A lone glutamine sits in a patch of leucines and methionines on the target, an HTH tetR-type domain-containing protein from Staphylococcus, offering a hydrogen bond amid hydrophobic side chains. All structures here are computed, as is every judgment that binding rises, falls or holds; nothing is measured.

Target sequence: MASYQRKTNSTRRHIKEAIVRLLKNYRFDALTINQIIEDAEITRSTFYRYYEDKYDLLEEIENEVIEKINEQRENLLTSVEDIGSIDEQSILSLFNSLQDYAEIIQILLSEHGDSSFEMKLRNEIGKRVKMMESHLSISPVRKAFMLDIQLSILIRTFQFWTDNQTENEEIAKIVRDILLHGMRHTLLSEE

Starting 63-residue minibinder: SKKEKKKAINALQKELVKLAFSGNIEEFDEAMDELEEVVAEDGEDGEEELQEAKVIVYFLTLL

This is the structural model for those sequences.
Amino acid sequence: MASYQRKTNSTRRHIKEAIVRLLKNYRFDALTINQIIEDAEITRSTFYRYYEDKYDLLEEIENEVIEKINEQRENLLTSVEDIGSIDEQSILSLFNSLQDYAEIIQILLSEHGDSSFEMKLRNEIGKRVKMMESHLSISPVRKAFMLDIQLSILIRTFQFWTDNQTENEEIAKIVRDILLHGMRHTLLSEE
Amino acid sequence: SKKEKKKAINALQKELVKLAFSGNIEEFDEAMDELEEVVAEDGEDGEEELQEAKVIVYFLTLL
């Protein structure tokens, strides 16, 4: 049914699936609770049992997406025995593990979704990387600019990820080349 | 030995990424100091090797 849904509460799942269907054609700002409950085939009282409003629903969806992303990032680390062998296949594996969430991530990042979601995602990914900042000897402007560019590349990767494996393999190779090789030239080298 | 050094570096890099993910700043800084010490044990190539080790940690933490 839904590509991102938890399997433990079917009513919440139906409501989340309904809003995902609606967002394909309507901007979130324009959606009404009446449209959501009609699409989900529930009563208004049933909706309010779970959510205070549509913003509460959206926030739960965004938090679940972020939680799933973080889970898969950690799983990548535990699945690799030789960390020095991380390559484009590891990027491919990470983003393929998020395939069920690709649609909702792309919708949330689109003009139909939440204009603040990109920053929420950037902040969530970037906050862990900032622990490295005191251990990098490059200038503060280089640290800040390169992190912003790196996050933008990751956001674009989410936006371009498809169900076409050949295209995804090429994207993963490009992302590896830009991020990893770029880091070798910009984050630690002052020459 | 080079194999023992590589194994130690690999273990420290994994620990660093896990510490970054959990937000344990003090332990992260301590593990980073330990990485610098392990990498420096064999002399002249230490700076390049440390740079590469940091890049791998950074990449995985970003990814």

The binder's third helix sets Y58 against that glutamine, target Q150, with F59 and L62 packing alongside. Its first helix lies against target L77 and the loop carrying target I83, and its second covers target M131, M132 and H135.

Trial 1 makes S22→N + G23→N + N24→W + F28→L. Of these binder residues, only F28 packs appreciably, against target M131, M132 and H135. In the presence of these substitutions, predicted binding appears diminished. N23 reaches target M131, but L28 keeps only that same contact, suggesting that leucine cannot span the patch as the ring does.

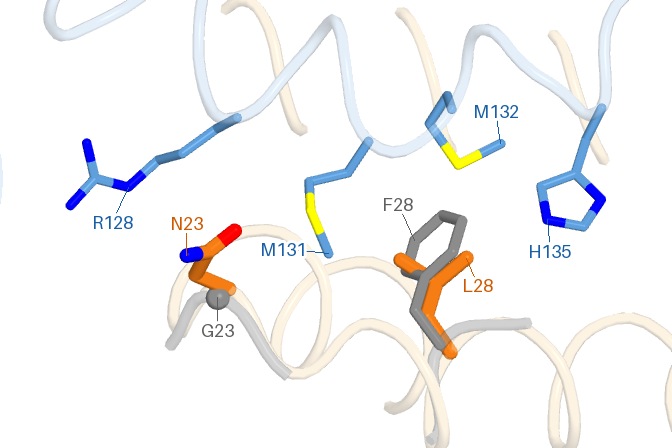
F28→L and G23→N, with old side chains gray, new ones orange, and target R128, M131, M132 and H135 blue. Here and below, any dashes link polar atoms that lie close in one sampled model; the description keeps to bonds found in a majority of the models.

Trial 2 makes N10→D + K18→R + Q51→S + V55→T. N10 hydrogen-bonds to the target loop's backbone, while the others touch target L77, M183, R184 and L188. With these substitutions, the binder is predicted to hold the target about as firmly, and they are not kept. D10 loses the backbone bonds, but S51 and T55 still pack, so modest changes here seem tolerable.

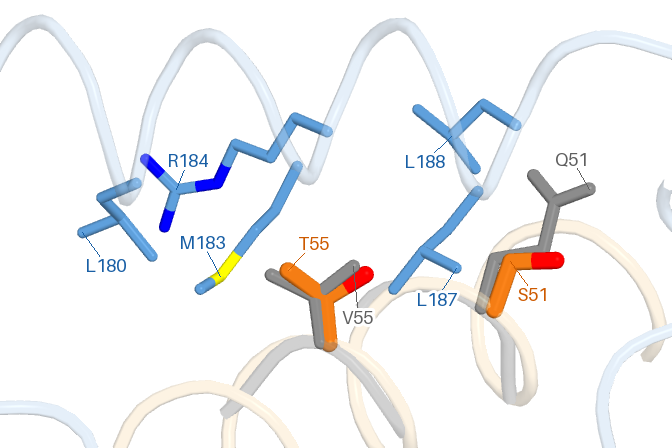
V55→T and Q51→S beside target M183, R184, L187 and L188.

Trial 3 makes F21→W + I25→Y + F28→Y + L63→V. F21 touches target R73 and E74, I25 and F28 share target M131, and L63 meets target L76, I91 and L94. The modelled interface is plausibly less stable. The new rings retain their packing partners, but V63 loses its hydrophobic contacts, a possible cause.

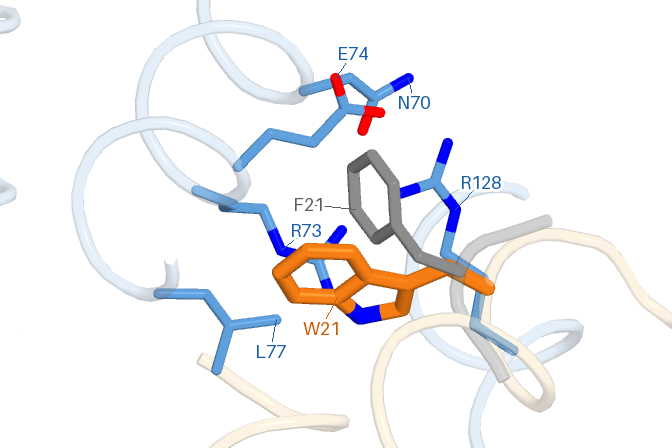
F21→W beside target R73, E74, L77 and R128.

Trial 4 makes F21→Q + T61→L. F21 rests on target R73 and E74, and T61, in the third helix, on target R128 and V129. Predicted binding appears enhanced, and this design becomes the current lead. Q21 hydrogen-bonds to target R73, while L61 keeps the packing and moves its backbone bond from target R73 to R128. Glutamine may suit the charged rim and leucine the nonpolar surface beside it, though neither is tested alone.

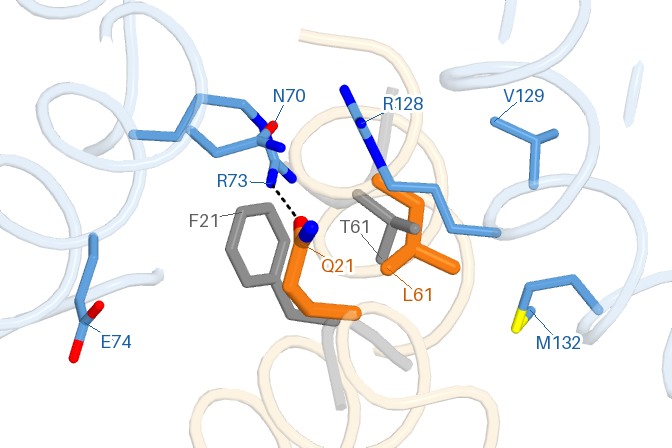
T61→L and F21→Q beside target R73, E74, R128 and V129.

Trial 5 makes A20→L + I25→L, where the old residues touch target R128 and M131 respectively. The binder is predicted to hold the target much less firmly. Both leucines lie on target M131, and Q21 loses its bond to target R73. Extra bulk at position 20 may displace the end of the first helix.

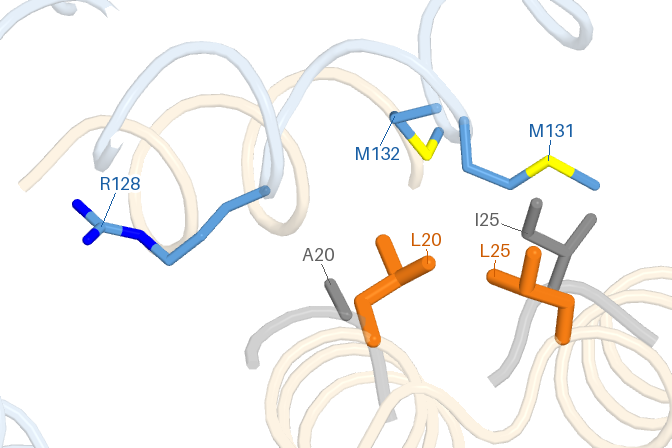
A20→L and I25→L beside target R128, M131 and M132.

Trial 6 makes A20→G + V55→T + L60→F + L63→R. These positions contact, in order, target R128, M183, I83 and L94, among others. The modelled interface is plausibly far less stable. No reliable bound arrangement emerges, so contacts cannot explain the loss.

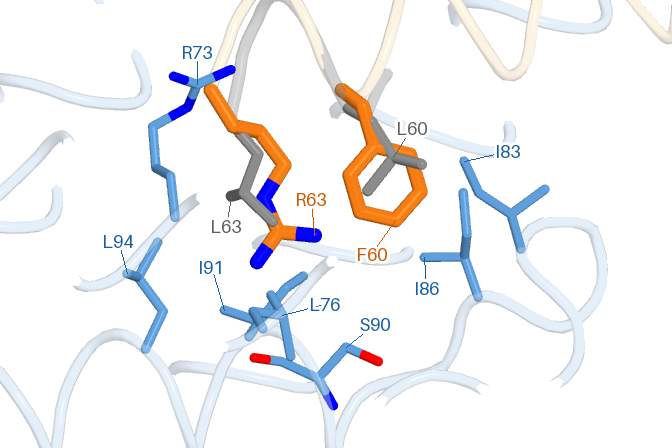
L63→R and L60→F with target I83, I86, I91 and L94.

Trial 7 makes K18→A + E52→L. K18 lies against target L77, and E52 forms a salt bridge with target R184. In their presence, computed binding appears diminished. A18 has no lasting contact, and L52 packs against target R184 and L188, probably too little to replace the charge pair and the lysine's packing.

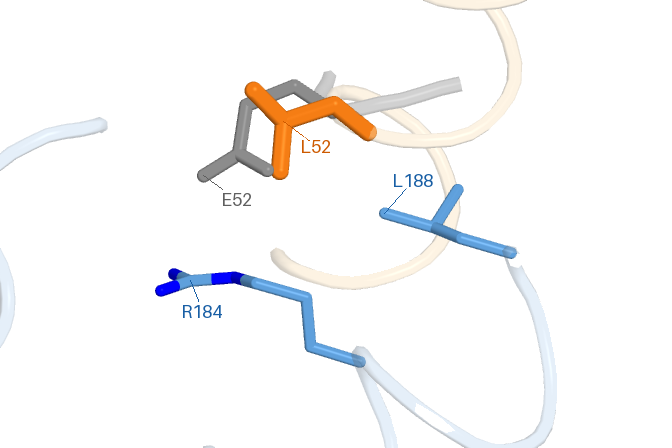
E52→L beside target R184 and L188.

Trial 8 makes K6→H + D29→S + F59→V + L63→M. K6 pairs with target D82, D29 bonds to target H135, F59 sits among target I86, I91, L179, L180 and M183, and L63 touches target L94. The binder is expected to hold less firmly. S29 disengages and V59 reaches only target R184; vacating the hydrophobic pocket likely contributes.

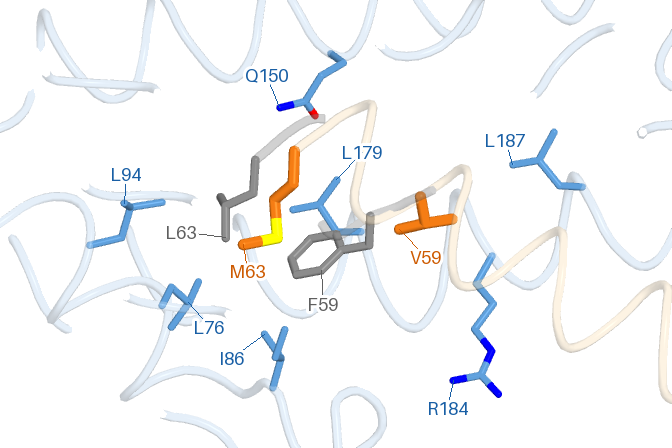
F59→V and L63→M beside target I86, L94, L179 and R184.

Trial 9 makes K14→E + V55→I + L61→N + L62→I. K14 bonds to the backbone of target L77 and V80, while the others cover target V129, M183 and their neighbours. The computed interface is plausibly less stable. E14 cannot donate those bonds, N61 leaves target V129, and I62 loses target Q150, L154 and L179. Any of these could matter.

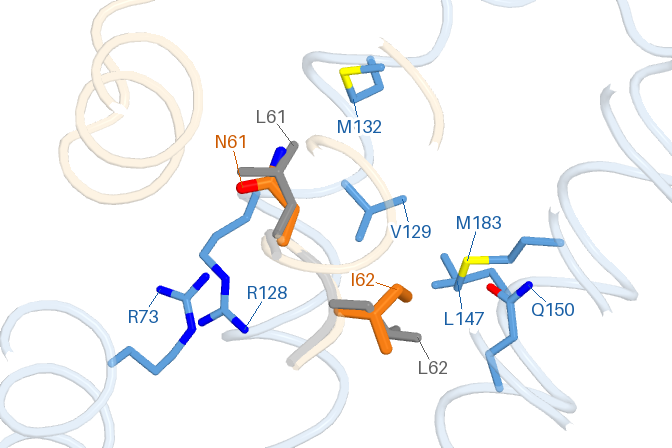
L62→I and L61→N beside target R128, V129, Q150 and M183.

Trial 10 makes K14→L + N24→F + Y58→V + L61→T. K14 bonds to target backbone, N24 grazes target M131, Y58 bonds to target Q150, and L61 covers target V129. Predicted binding appears greatly diminished. V58 no longer reaches target V129, Q150 or L187, and L14 makes no hydrogen bonds, probably loosening separate anchors at once.

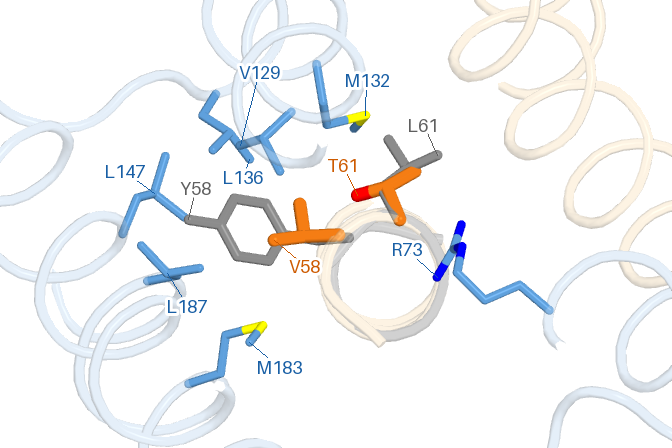
Y58→V and L61→T beside target V129, M132, L136 and M183.

Trial 11 makes K14→R + V17→A + I25→Q + M32→F. K14 and V17 contact target L77, I25 target M131, and M32 target M132 and H135. The binder is predicted to hold more firmly, and all four substitutions join the current lead. R14 adds a bond to the backbone of target E81, Q25 bonds to that of target M131, and the A17 backbone bonds to target R73. F32 keeps the methionine's partners. The added hydrogen bonds may explain the shared gain.

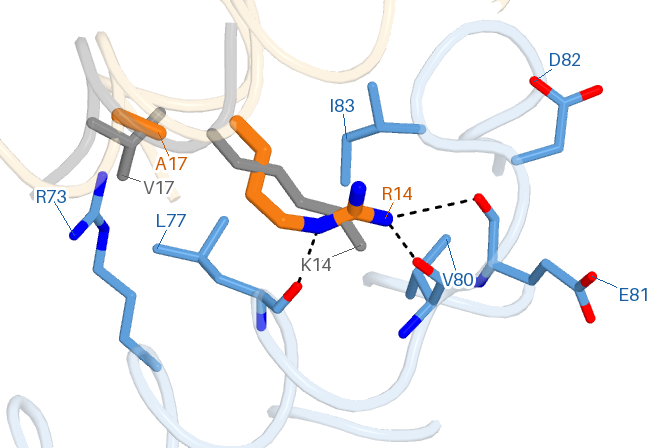
K14→R and V17→A beside target R73, L77, V80 and E81.

Trial 12 makes K18→S + A20→S + F59→W + L63→R. The old residues touch, in order, target L77, R128, the pocket around I91, and L94. The modelled interface is plausibly less stable. W59 and R63 both reach target S90 but give up target L180 and L94, and S18 only brushes the surface. Polar contacts seem a poor exchange for this packing.

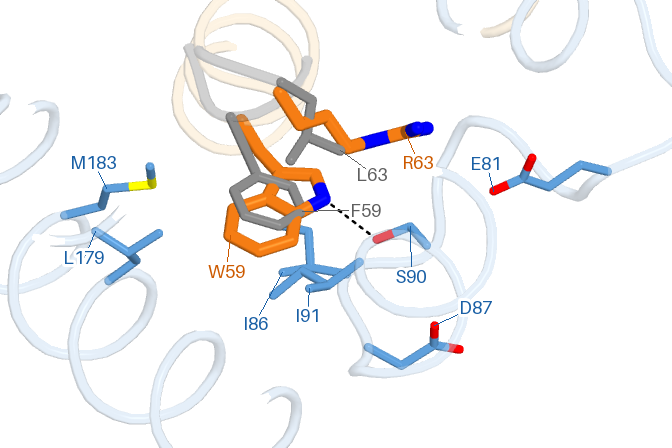
F59→W and L63→R beside target I86, S90, I91 and L179.

Trial 13 makes R14→P + A20→F + F28→M + F59→V. R14 bonds to the target loop, A20 touches target R128, and the two rings meet target M132 and I91 respectively. Computed binding appears sharply diminished. P14 loses contact and may distort the first helix, while M28 and V59 cover less surface, so several losses probably combine.

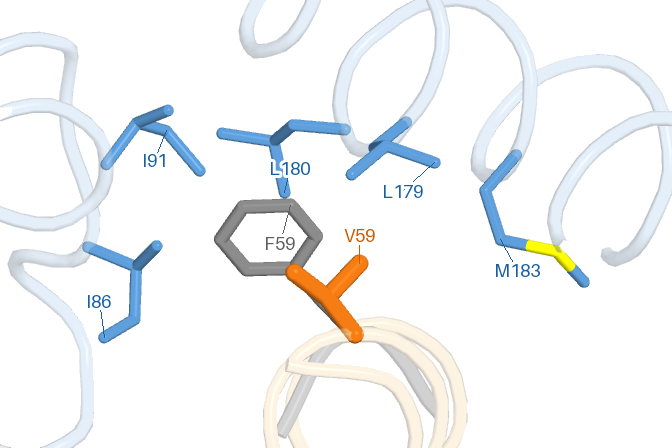
F59→V beside target I86, I91, L179, L180 and M183.

Trial 14 makes N10→D + R14→K + V55→S + L61→R. N10 and R14 bond to the target loop, V55 touches target M183, and L61 target R128, V129 and M132. The binder is predicted to hold far less firmly. D10 faces the like charge of target D82, S55 leaves target M183, and R61 leaves target M132. Since D10 is tolerated in trial 2, the other changes are likelier causes.

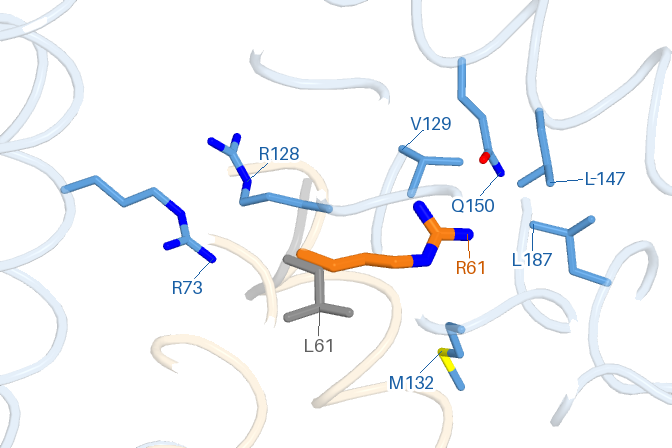
L61→R beside target R73, R128, V129 and M132.

Trial 15 makes K18→Y + Q21→R + F32→V + L61→D. K18 touches target L77, Q21 bonds to target R128, and F32 and L61 share target M132. The computed interface is plausibly less stable. R21 gains a salt bridge to target E74 but approaches the positive target R128. Both V32 and D61 lose target M132, which may outweigh the new bridge.

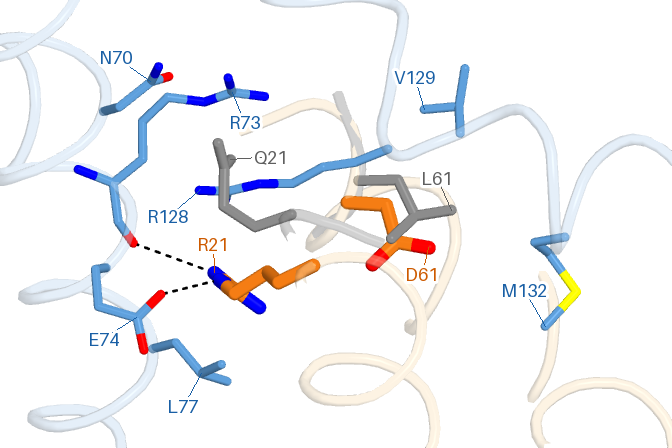
Q21→R and L61→D beside target E74, R128, V129 and M132.

Trial 16 makes F28→Q + F32→Y + V57→A + L61→A, all at positions touching target M132. In their presence, predicted binding appears greatly diminished. Y32 keeps its contacts, but Q28 retains only target M131, A57 scarcely reaches the target, and A61 loses target V129. Thinner hydrophobic cover is the likely reason.

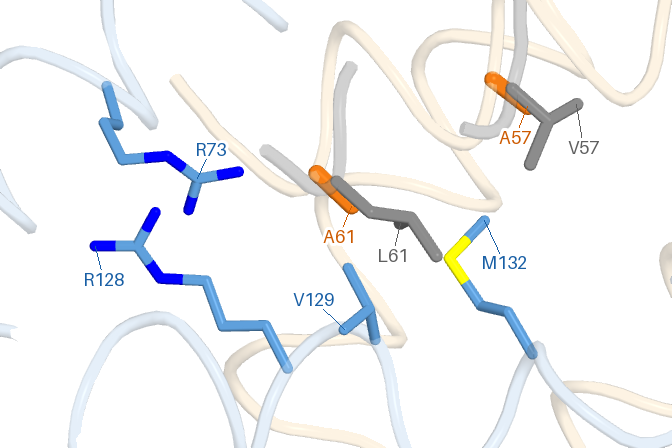
L61→A and V57→A beside target R128, V129 and M132.

Trial 17 makes N10→R + A20→W + L60→F + L63→W. N10 and L60 touch target I83, A20 target R128, and L63 target L94. The binder is expected to hold much less firmly. R10 pairs with target D82 and W63 gains broad hydrophobic contact, yet K6, R14 and Q21 each lose a polar interaction. The larger side chains may shift the binder out of register.

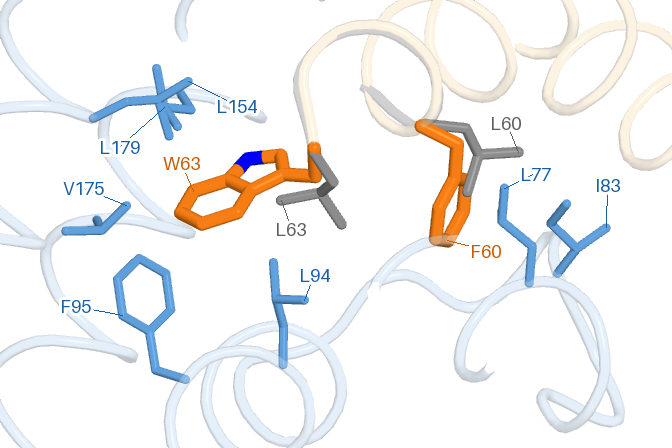
L63→W and L60→F beside target L77, I83, F95 and L179.

Trial 18 makes R14→K + Q21→W + I56→V + Y58→F. R14 and I56 contact the target loop, Q21 bonds to target R128, and Y58 to target Q150. The modelled interface is plausibly far less stable. F58 keeps its hydrophobic partners but loses target Q150, while K14 and W21 also give up hydrogen bonds, suggesting that packing alone is insufficient.

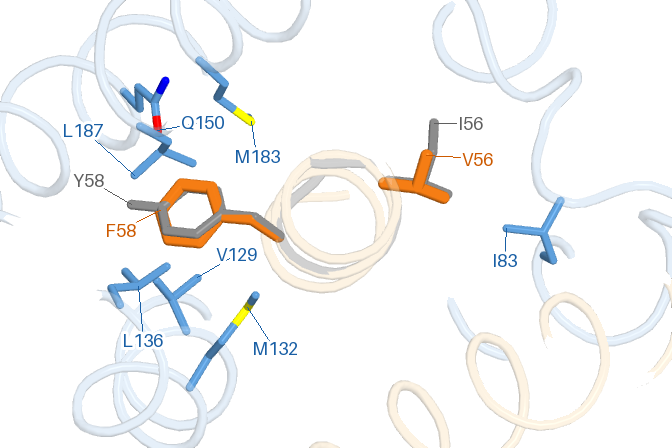
Y58→F and I56→V beside target I83, M132, Q150 and M183.

The best design is that of trial 11, which carries K14→R + V17→A + F21→Q + I25→Q + M32→F + T61→L and is predicted to bind far better than the start.

Final sequence: SKKEKKKAINALQRELAKLAQSGNQEEFDEAFDELEEVVAEDGEDGEEELQEAKVIVYFLLLL

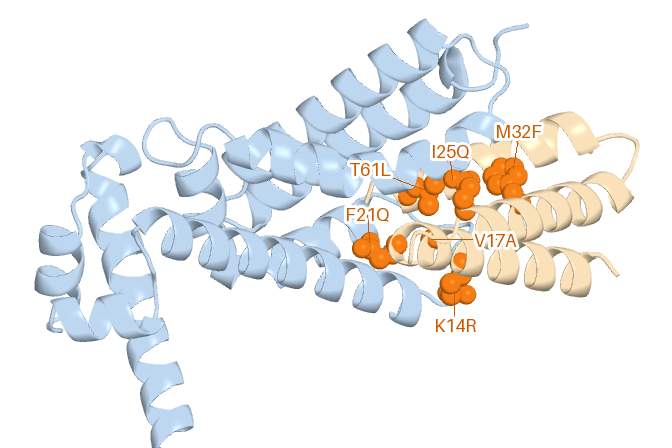
The final complex, with the target pale blue, the binder pale orange, and side chains that differ from the start as orange spheres.

The predictions favor a hydrophobic third helix on the binder: tyrosine at 58 to reach target Q150, phenylalanine at 59 for the pocket around target I91, and leucines at 60 to 63. On the second helix, they favor phenylalanines at 28 and 32 over target M132 and H135. Around this core they prefer polar partners: arginine at 14 for the target loop's backbone, glutamines at 21 and 25, and glutamate at 52 opposite target R184. They disfavor designs that replace alanine at 20, shrink the aromatic anchors, or put small, polar or charged residues at 61. Because every trial combines substitutions, each single-position preference remains an inference.